A proline in a surface loop of the bacterial bifunctional protein PyrR marks one end of the site approached by this 67-residue minibinder. The rest of the site includes a strand and a helix that mixes greasy and charged side chains.

Target sequence: MVENGSRVVMEARDIRSALERLAREIVEQPVDPNGLALVGIHTGGVFLAKRLETLISKKLKHSIPVGTLDITLYRDDWTRLHTQPVVRATNLPFPMDDRDVVLVDDVLYTGRTIRAALDALIDYGRPKRVQVAALVDRGHRELPICGQFIGIELKTRSDEQVNVLLKEKDGVDRVVIEQAAQARKA

Starting binder sequence: SRKERFFALFDQFSALAHKEGVHVVGKGFEMVRKKDGEAFPIPQSFSKPLSPEAQALLDQMRAVARE

Folding the sequences together gives this model.
Amino acid sequence: MVENGSRVVMEARDIRSALERLAREIVEQPVDPNGLALVGIHTGGVFLAKRLETLISKKLKHSIPVGTLDITLYRDDWTRLHTQPVVRATNLPFPMDDRDVVLVDDVLYTGRTIRAALDALIDYGRPKRVQVAALVDRGHRELPICGQFIGIELKTRSDEQVNVLLKEKDGVDRVVIEQAAQARKA
Amino acid sequence: SRKERFFALFDQFSALAHKEGVHVVGKGFEMVRKKDGEAFPIPQSFSKPLSPEAQALLDQMRAVARE
């Protein structure tokens, strides 16, 4: 039995190139750039949103708002994961009404994180539109949710784990796919 | 609450769409609201035509968003 099926699918250069392309796509869409905002979903999405803002502000020659969003208490399955959830700070230090908001996450999977983020976000304001950006789309959607700005699309097995490592939290930029030691476990 | 009713319909729509192999495509969630009211995310474009049952749920979502 294979106990270590680890493979690297993005190195730091690949992540940087993907984020540069995503920043371009976000800026080039037909929207008022003064109405644009980014909201990072804790934890990896927050770091990616801040990196994207730096790239976008360079292209626009002005900053755009960046917020952070904790969705732990909005997930319908959090009680099955932990007896006590870990809650992080939501910080939306800008008027959200009538903005084009881009939610940023590290991995798009079932869509349940995005569903929770939509629920959480409307408690804080009234955006005009919400779009989804993710560094990795790993498939296995369980909801009819798509990403509008995707760094890389991967075909993964349900028993694989996608880990996005970022310098801000892990000391290195890397995307790794790992297989469980007990393959095919549901 | 109106938010609770909206997301209950959203989840029913989502389960049915998933079962039918329908995905949301396009430019994101346009937020539907009355002036000065709550804004709710409505899927706009789909990978294939909705069944009558899925369309009925979507129409109910729109109605709740506009109450």

That proline is the target's P144. The binder's first helix lies across it and the target helix bearing R115, D119 and I122, while a binder strand pairs with the target backbone at V130. Below, residues numbered 98 or higher belong to the target and the rest to the binder. All structures and binding effects are computed, not measured, and may be mistaken. Each mutant is compared with the parent, the best design so far.

Q: Binder S14 rests on target P144, and binder K27 hydrogen-bonds through its backbone to target Q131. Does S14->F/K27->Y improve the fit at the interface?

A: Yes, predicted binding improves, and this mutant becomes the parent. F14 covers L143, P144 and I145, while Y27 lies against R129. V24 gains a backbone hydrogen bond with C146, although it and A17 lose their packing against P144. A phenyl ring probably covers this nonpolar loop better than a small hydroxyl can, but either swap could be contributing.

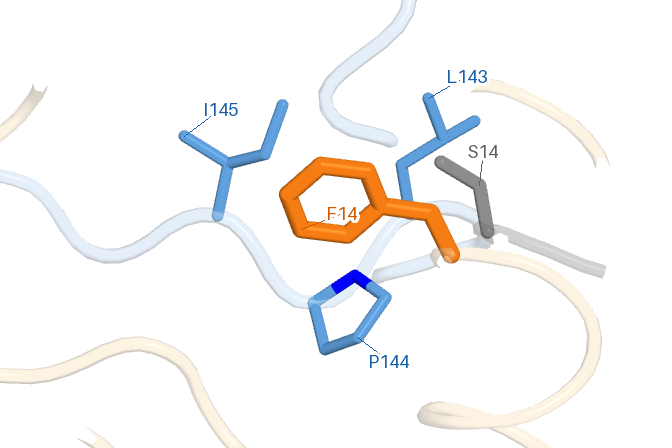
S14->F is shown with the old side chain in gray, the new one in orange, and target L143, P144 and I145 in blue. The close-ups each come from a single predicted structure, whose polar contacts are dashed; a bond that most other predictions lack is treated as absent in the text.

Q: On the binder's first strand, V25 grazes C146 and G26 grazes Q148, while loop residue V32 has no steady partner. Does V25->K/G26->S/V32->Y leave the target bound more firmly?

A: Yes, more firmly in the model, and all three swaps carry forward. K25 leans on C146, S26 meets R129, and Y32 still finds no lasting contact. The binder shifts: H18 now hydrogen-bonds to the R141 backbone and reaches L143, A17 returns to P144, and K3 loses part of its hold on the target helix. The gain may come from this reseating as a whole.

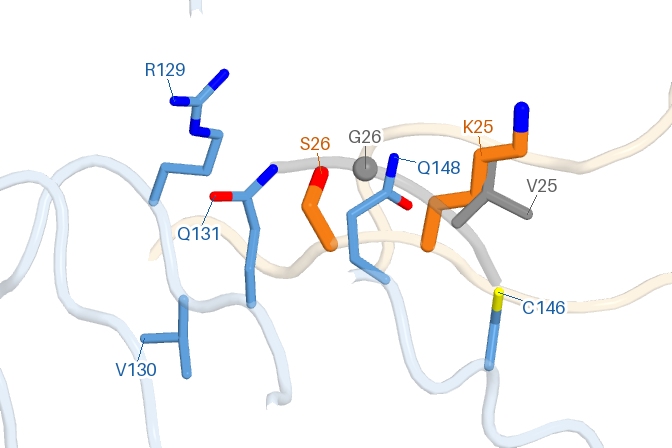
V25->K/G26->S is shown near target R129, C146 and Q148, with the old binder laid onto the new pose.

Q: F7 sits on R115, D119 and I122; F29 nestles among L121, I122, R126, P127 and V130; M31 touches R126. Is F7->L/F29->I/M31->R bad news for binding?

A: Yes, predicted binding suffers badly, and the mutant cannot be placed reliably. Trading rings for smaller side chains may leave gaps, and R31 may repel R126.

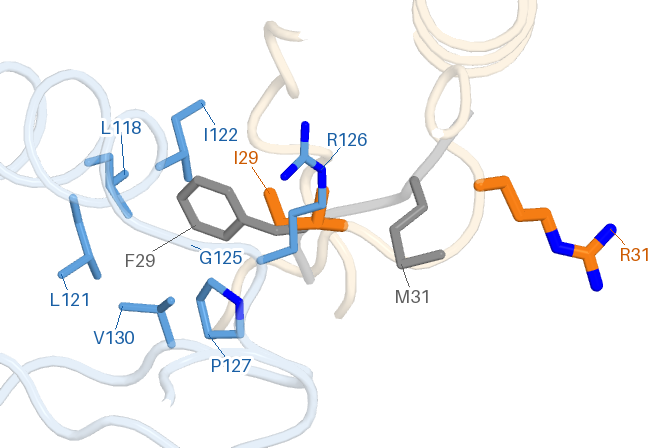
F29->I/M31->R is shown among target L121, I122, R126, P127 and V130.

Q: In the binder's loops, H23 only brushes P144, I145 and C146, and A39 rests on R126. Does H23->N/A39->S make the association less stable?

A: Yes, it is predicted to be far less stable. S39 adds a hydrogen bond to the G125 backbone and N23 stays in glancing contact, but H18 loses its bond to R141 and its contact with L143, and V24 no longer presses on P144. Loosening around the proline seems to outweigh the new bond.

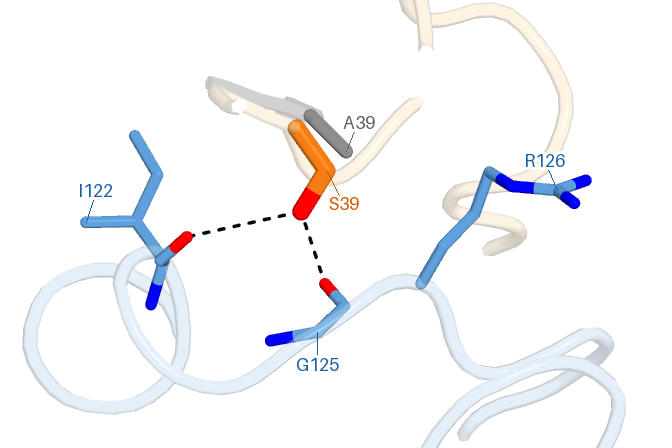
A39->S is shown beside target I122, G125 and R126.

Q: H18 lies along the target loop from R141 to P144, bonded to its backbone, and F29 fills the patch around L121 and V130. Should H18->K/F29->L be considered a downgrade from the parent?

A: Yes, a steep predicted downgrade, with no dependable pose. Both positions lose a flat ring, which may spoil their fit, though their effects cannot be separated.

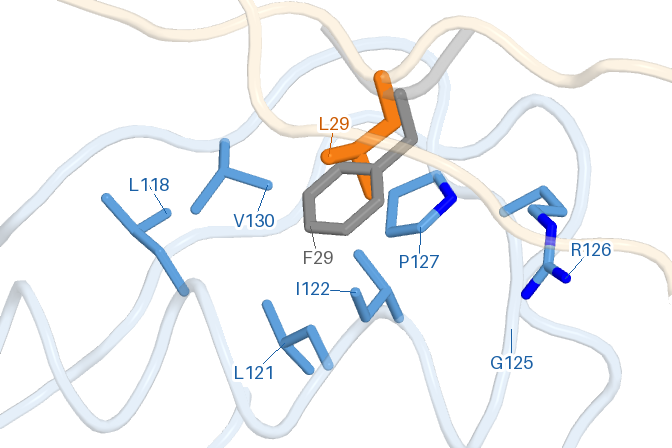
F29->L is shown among target L118, L121, I122, P127 and V130.

Q: D11 forms a salt bridge with R115, A17 touches P144, and F29 occupies its mostly nonpolar patch. Does D11->E/A17->R/F29->Y improve complementarity?

A: No, predicted binding worsens sharply, and the binder's position becomes uncertain. The longer acid could misalign the salt bridge, or arginine could crowd the proline. Nothing here isolates the tyrosine's effect.

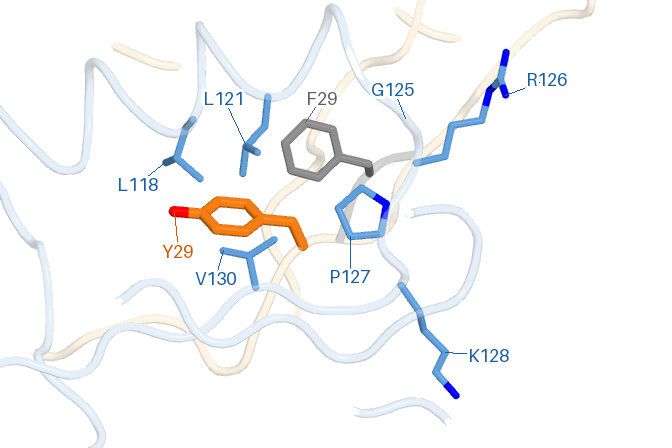
F29->Y is shown near target L118, L121, P127 and V130, with the mutant laid onto the parent's pose.

Q: H23 skims the target from P144 to C146, and M31 lies against R126. Does H23->N/M31->F hold the target more firmly than the parent does?

A: No, much less firmly, according to the prediction. F31 has no steady contact, N23 still only skims, and H18 and V24 lose the same contacts as with H23->N/A39->S. That repetition casts suspicion on the shared swap: H23 may help position its neighbors.

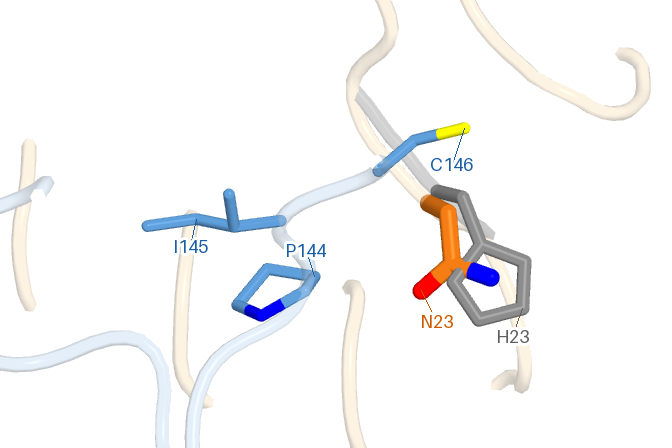
H23->N is shown beside target P144, I145 and C146.

Q: Loop residue V24 presses on P144 and makes backbone hydrogen bonds with P144 and C146, while F29 pairs its backbone with P127. Does V24->A/F29->Y spell trouble for binding?

A: Yes, computed binding falls a long way, and no trustworthy pose emerges. Alanine can make the same backbone bonds, but valine's bulk may be what keeps them aligned. The tyrosine could also contribute.

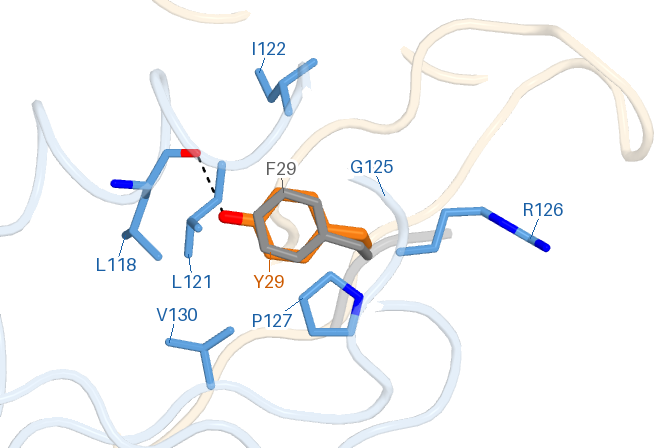
F29->Y is shown among target L118, L121, I122, R126 and V130.

Q: On the binder strand, K25 leans on C146, and G28 scarcely reaches P127 and K128. Does K25->R/G28->R destabilize the association?

A: No, the modelled association becomes more stable, and this mutant is the new parent. R25 keeps the contact with C146 and R28 settles against K128, although binder Q44 loses a hydrogen bond to the K128 backbone. Arginine beside lysine is no charge match, so any benefit there more likely comes from hydrocarbon packing or from replacing a flexible glycine in a strand.

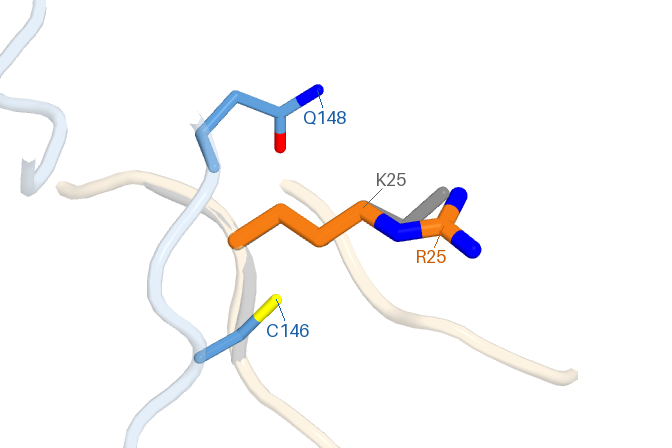
K25->R is shown beside target C146 and Q148.

Q: Helix residue F10 lies on R115, and loop residue M31 on R126. Is F10->Y/M31->W a step down from the parent?

A: Yes, a large predicted step down, leaving no reliable contacts to inspect. Both side chains grow, and the added hydroxyl or the rigid indole may fit poorly against these arginines.

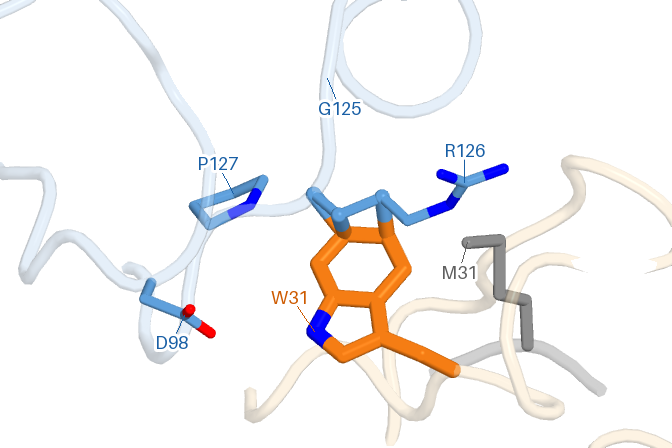
M31->W is shown near target D98, G125, R126 and P127.

Q: F10 covers part of R115, and A39 tucks against R126. Does F10->Q/A39->D make the surfaces a better match?

A: No, binding is expected to be much worse, and the model settles on no clear arrangement. Polar partners for arginine look attractive, but these positions may serve mainly as nonpolar packing surfaces.

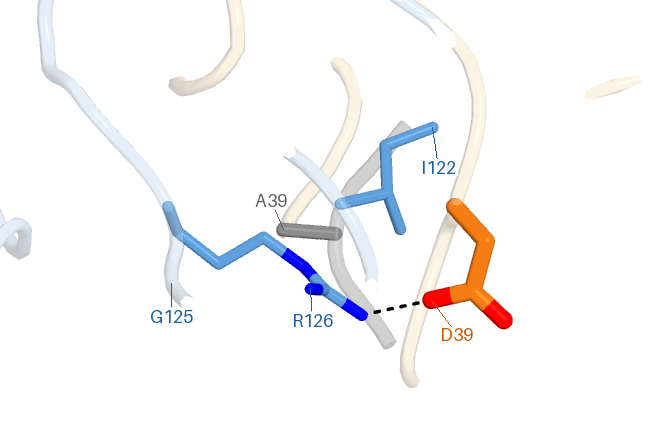
A39->D is shown beside target I122, G125 and R126.

Q: A17 meets P144, A39 meets R126, and E38 touches I122 close to the like-charged D123. Is the target bound more firmly after A17->L/E38->D/A39->M?

A: No, far less firmly in the prediction, and the pose is unresolved. Perhaps the alanines occupy spaces too tight for leucine or methionine.

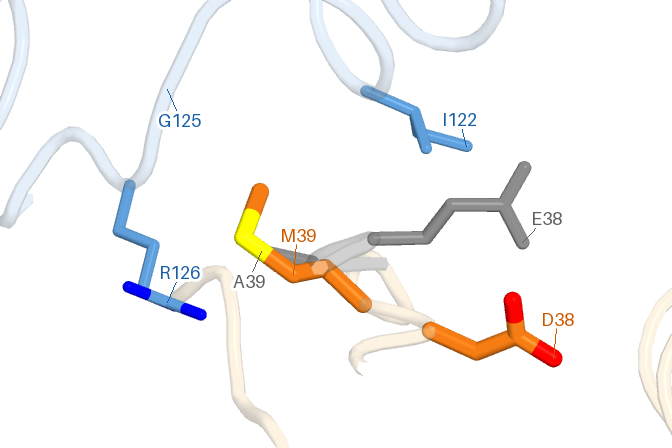
E38->D/A39->M is shown beside target I122, G125 and R126.

Q: V24 holds the P144 loop, A39 touches R126, and P41, on the binder's second strand, rests on L118 and I122. Is V24->Y/A39->G/P41->G bad news?

A: Yes, predicted binding suffers greatly, with no convincing placement. Tyrosine may crowd the loop, while the glycines remove packing surface and probably loosen the backbone.

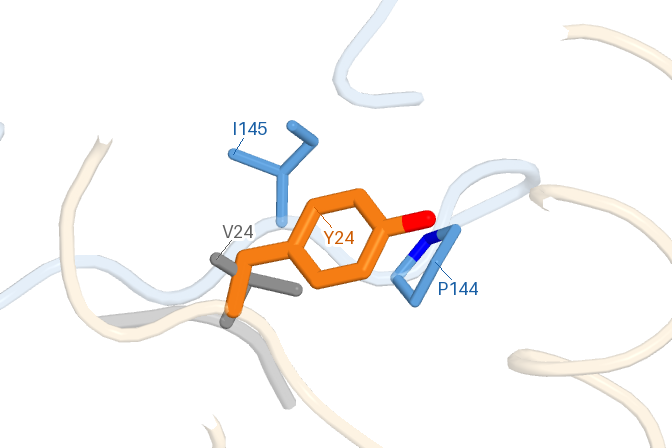
V24->Y is shown beside target P144 and I145.

Q: R28 lies along K128, and F29 contacts L118, L121, I122, R126, P127 and V130. Does R28->D/F29->Y make the association less stable?

A: No, computed stability is about the same, and the parent stays. Y29 keeps the ring's contacts and adds a hydrogen bond to the L118 backbone. D28 hardly reaches K128 despite its opposite charge, and R33 replaces M31 against R126. Gains and losses may cancel. Since tyrosine fits here, the earlier F29->Y losses may stem from the accompanying swaps or the different parent.

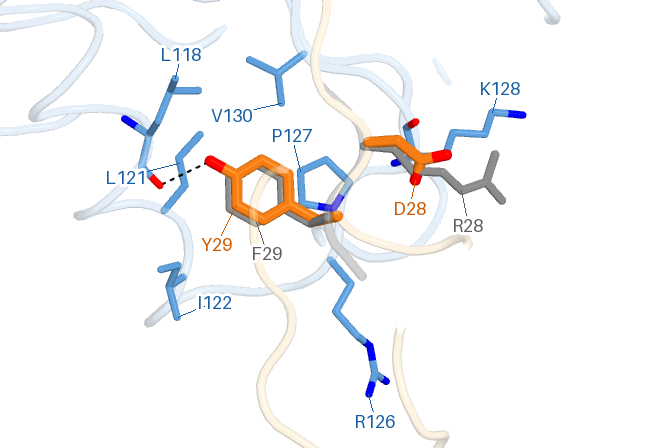
R28->D/F29->Y is shown among target L118, I122, P127, K128 and V130.

Q: F14 covers L143, P144 and I145, and strand residue S26 touches R129. Should F14->Y/S26->P count as a downgrade?

A: Yes, a severe one in the model, which cannot seat the binder with confidence. Proline lacks a backbone NH and may distort the strand, while the hydroxyl of Y14 may be costly to bury.

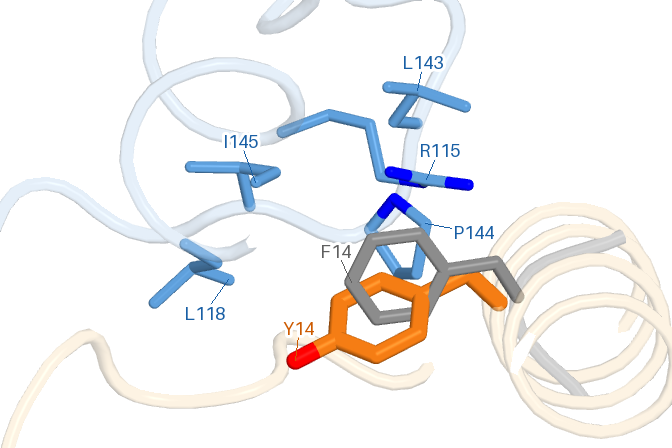
F14->Y is shown near target R115, L143, P144 and I145, with the mutant laid onto the parent's pose.

Q: H18 spans R141 to P144 and hydrogen-bonds to the R141 backbone, while E38 sits on I122 near D123. Does H18->F/E38->D improve complementarity?

A: No, predicted binding is essentially unchanged, so neither swap is kept. F18 covers the same residues without the hydrogen bond, and D38 has the same neighbors as E38. Ring packing at position 18 appears to matter more than that bond.

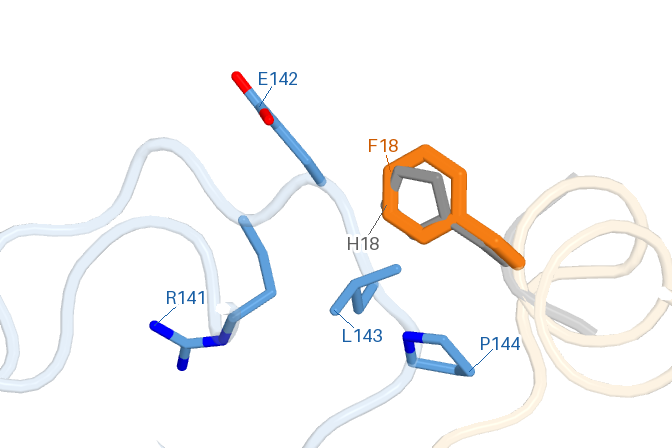
H18->F is shown against target R141, E142, L143 and P144.

Q: F7 contacts R115, D119 and I122; R25 contacts C146; P41 contacts L118 and I122. Does F7->I/R25->V/P41->V give a firmer hold?

A: No, the predicted hold is much weaker, and the pose is in doubt. F7 and P41 both cover I122, so changing them together may disrupt packing on the target helix. V25 also restores a residue that previously only grazed C146.

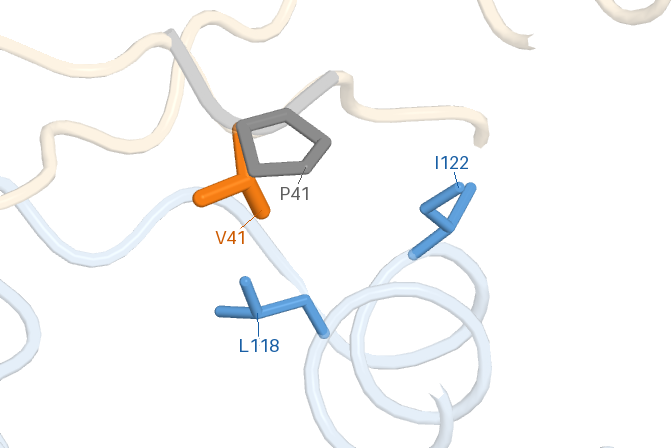
P41->V is shown near target L118 and I122, with the mutant laid onto the parent's pose.

Q: F14 lies over the nonpolar stretch from L143 to I145, and M31 against R126. Is F14->Y/M31->D bad for binding?

A: Yes, predicted binding drops steeply. Y14 keeps its loop contacts and also reaches R115, but H18 comes away from R141 and L143, and D31 only brushes R126. The hydroxyl may nudge the binder helix, or the short acid may fail to replace methionine's packing.

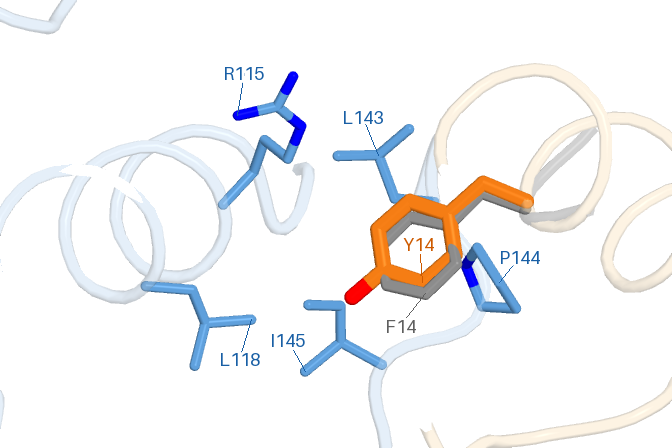
F14->Y is shown among target R115, L118, L143, P144 and I145.

The best design overall is the parent produced by K25->R/G28->R. It differs from the start by S14->F/V25->R/G26->S/K27->Y/G28->R/V32->Y and is predicted to bind far better, with a confidently modelled interface.

Final binder sequence: SRKERFFALFDQFFALAHKEGVHVRSYRFEMYRKKDGEAFPIPQSFSKPLSPEAQALLDQMRAVARE

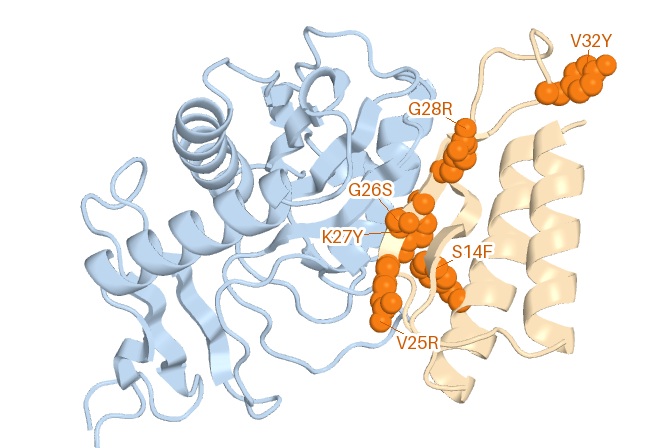
The final complex is shown with the target in pale blue, the binder in pale orange, and side chains that differ from the start as orange spheres.

The predictions favor a binder that covers two largely nonpolar patches and runs a strand between them. At the target's P144 loop, they favor phenylalanine at binder position 14, a histidine or phenylalanine ring at 18, a small A17, and retention of H23 and V24. At the target helix around L118 and I122, they favor F7, F40, P41 and an aromatic ring at 29, with F10 and D11 meeting R115. Along the strand, the backbones of Y27 and F29 pair with target V130 and P127, while long side chains at 25 and 28 reach C146 and K128, though aspartate at 28 is tolerated alongside Y29. Beside target R126, methionine at 31 and alanine at 39 fare best.

The predictions disfavor mutants that trade away the rings at 7, 10 or 29, add a hydroxyl at 10 or 14, enlarge the alanines, put proline at 26, or offer R126 an acid in place of nonpolar packing. Because every mutant combines swaps, these preferences are inferences from the pattern as a whole.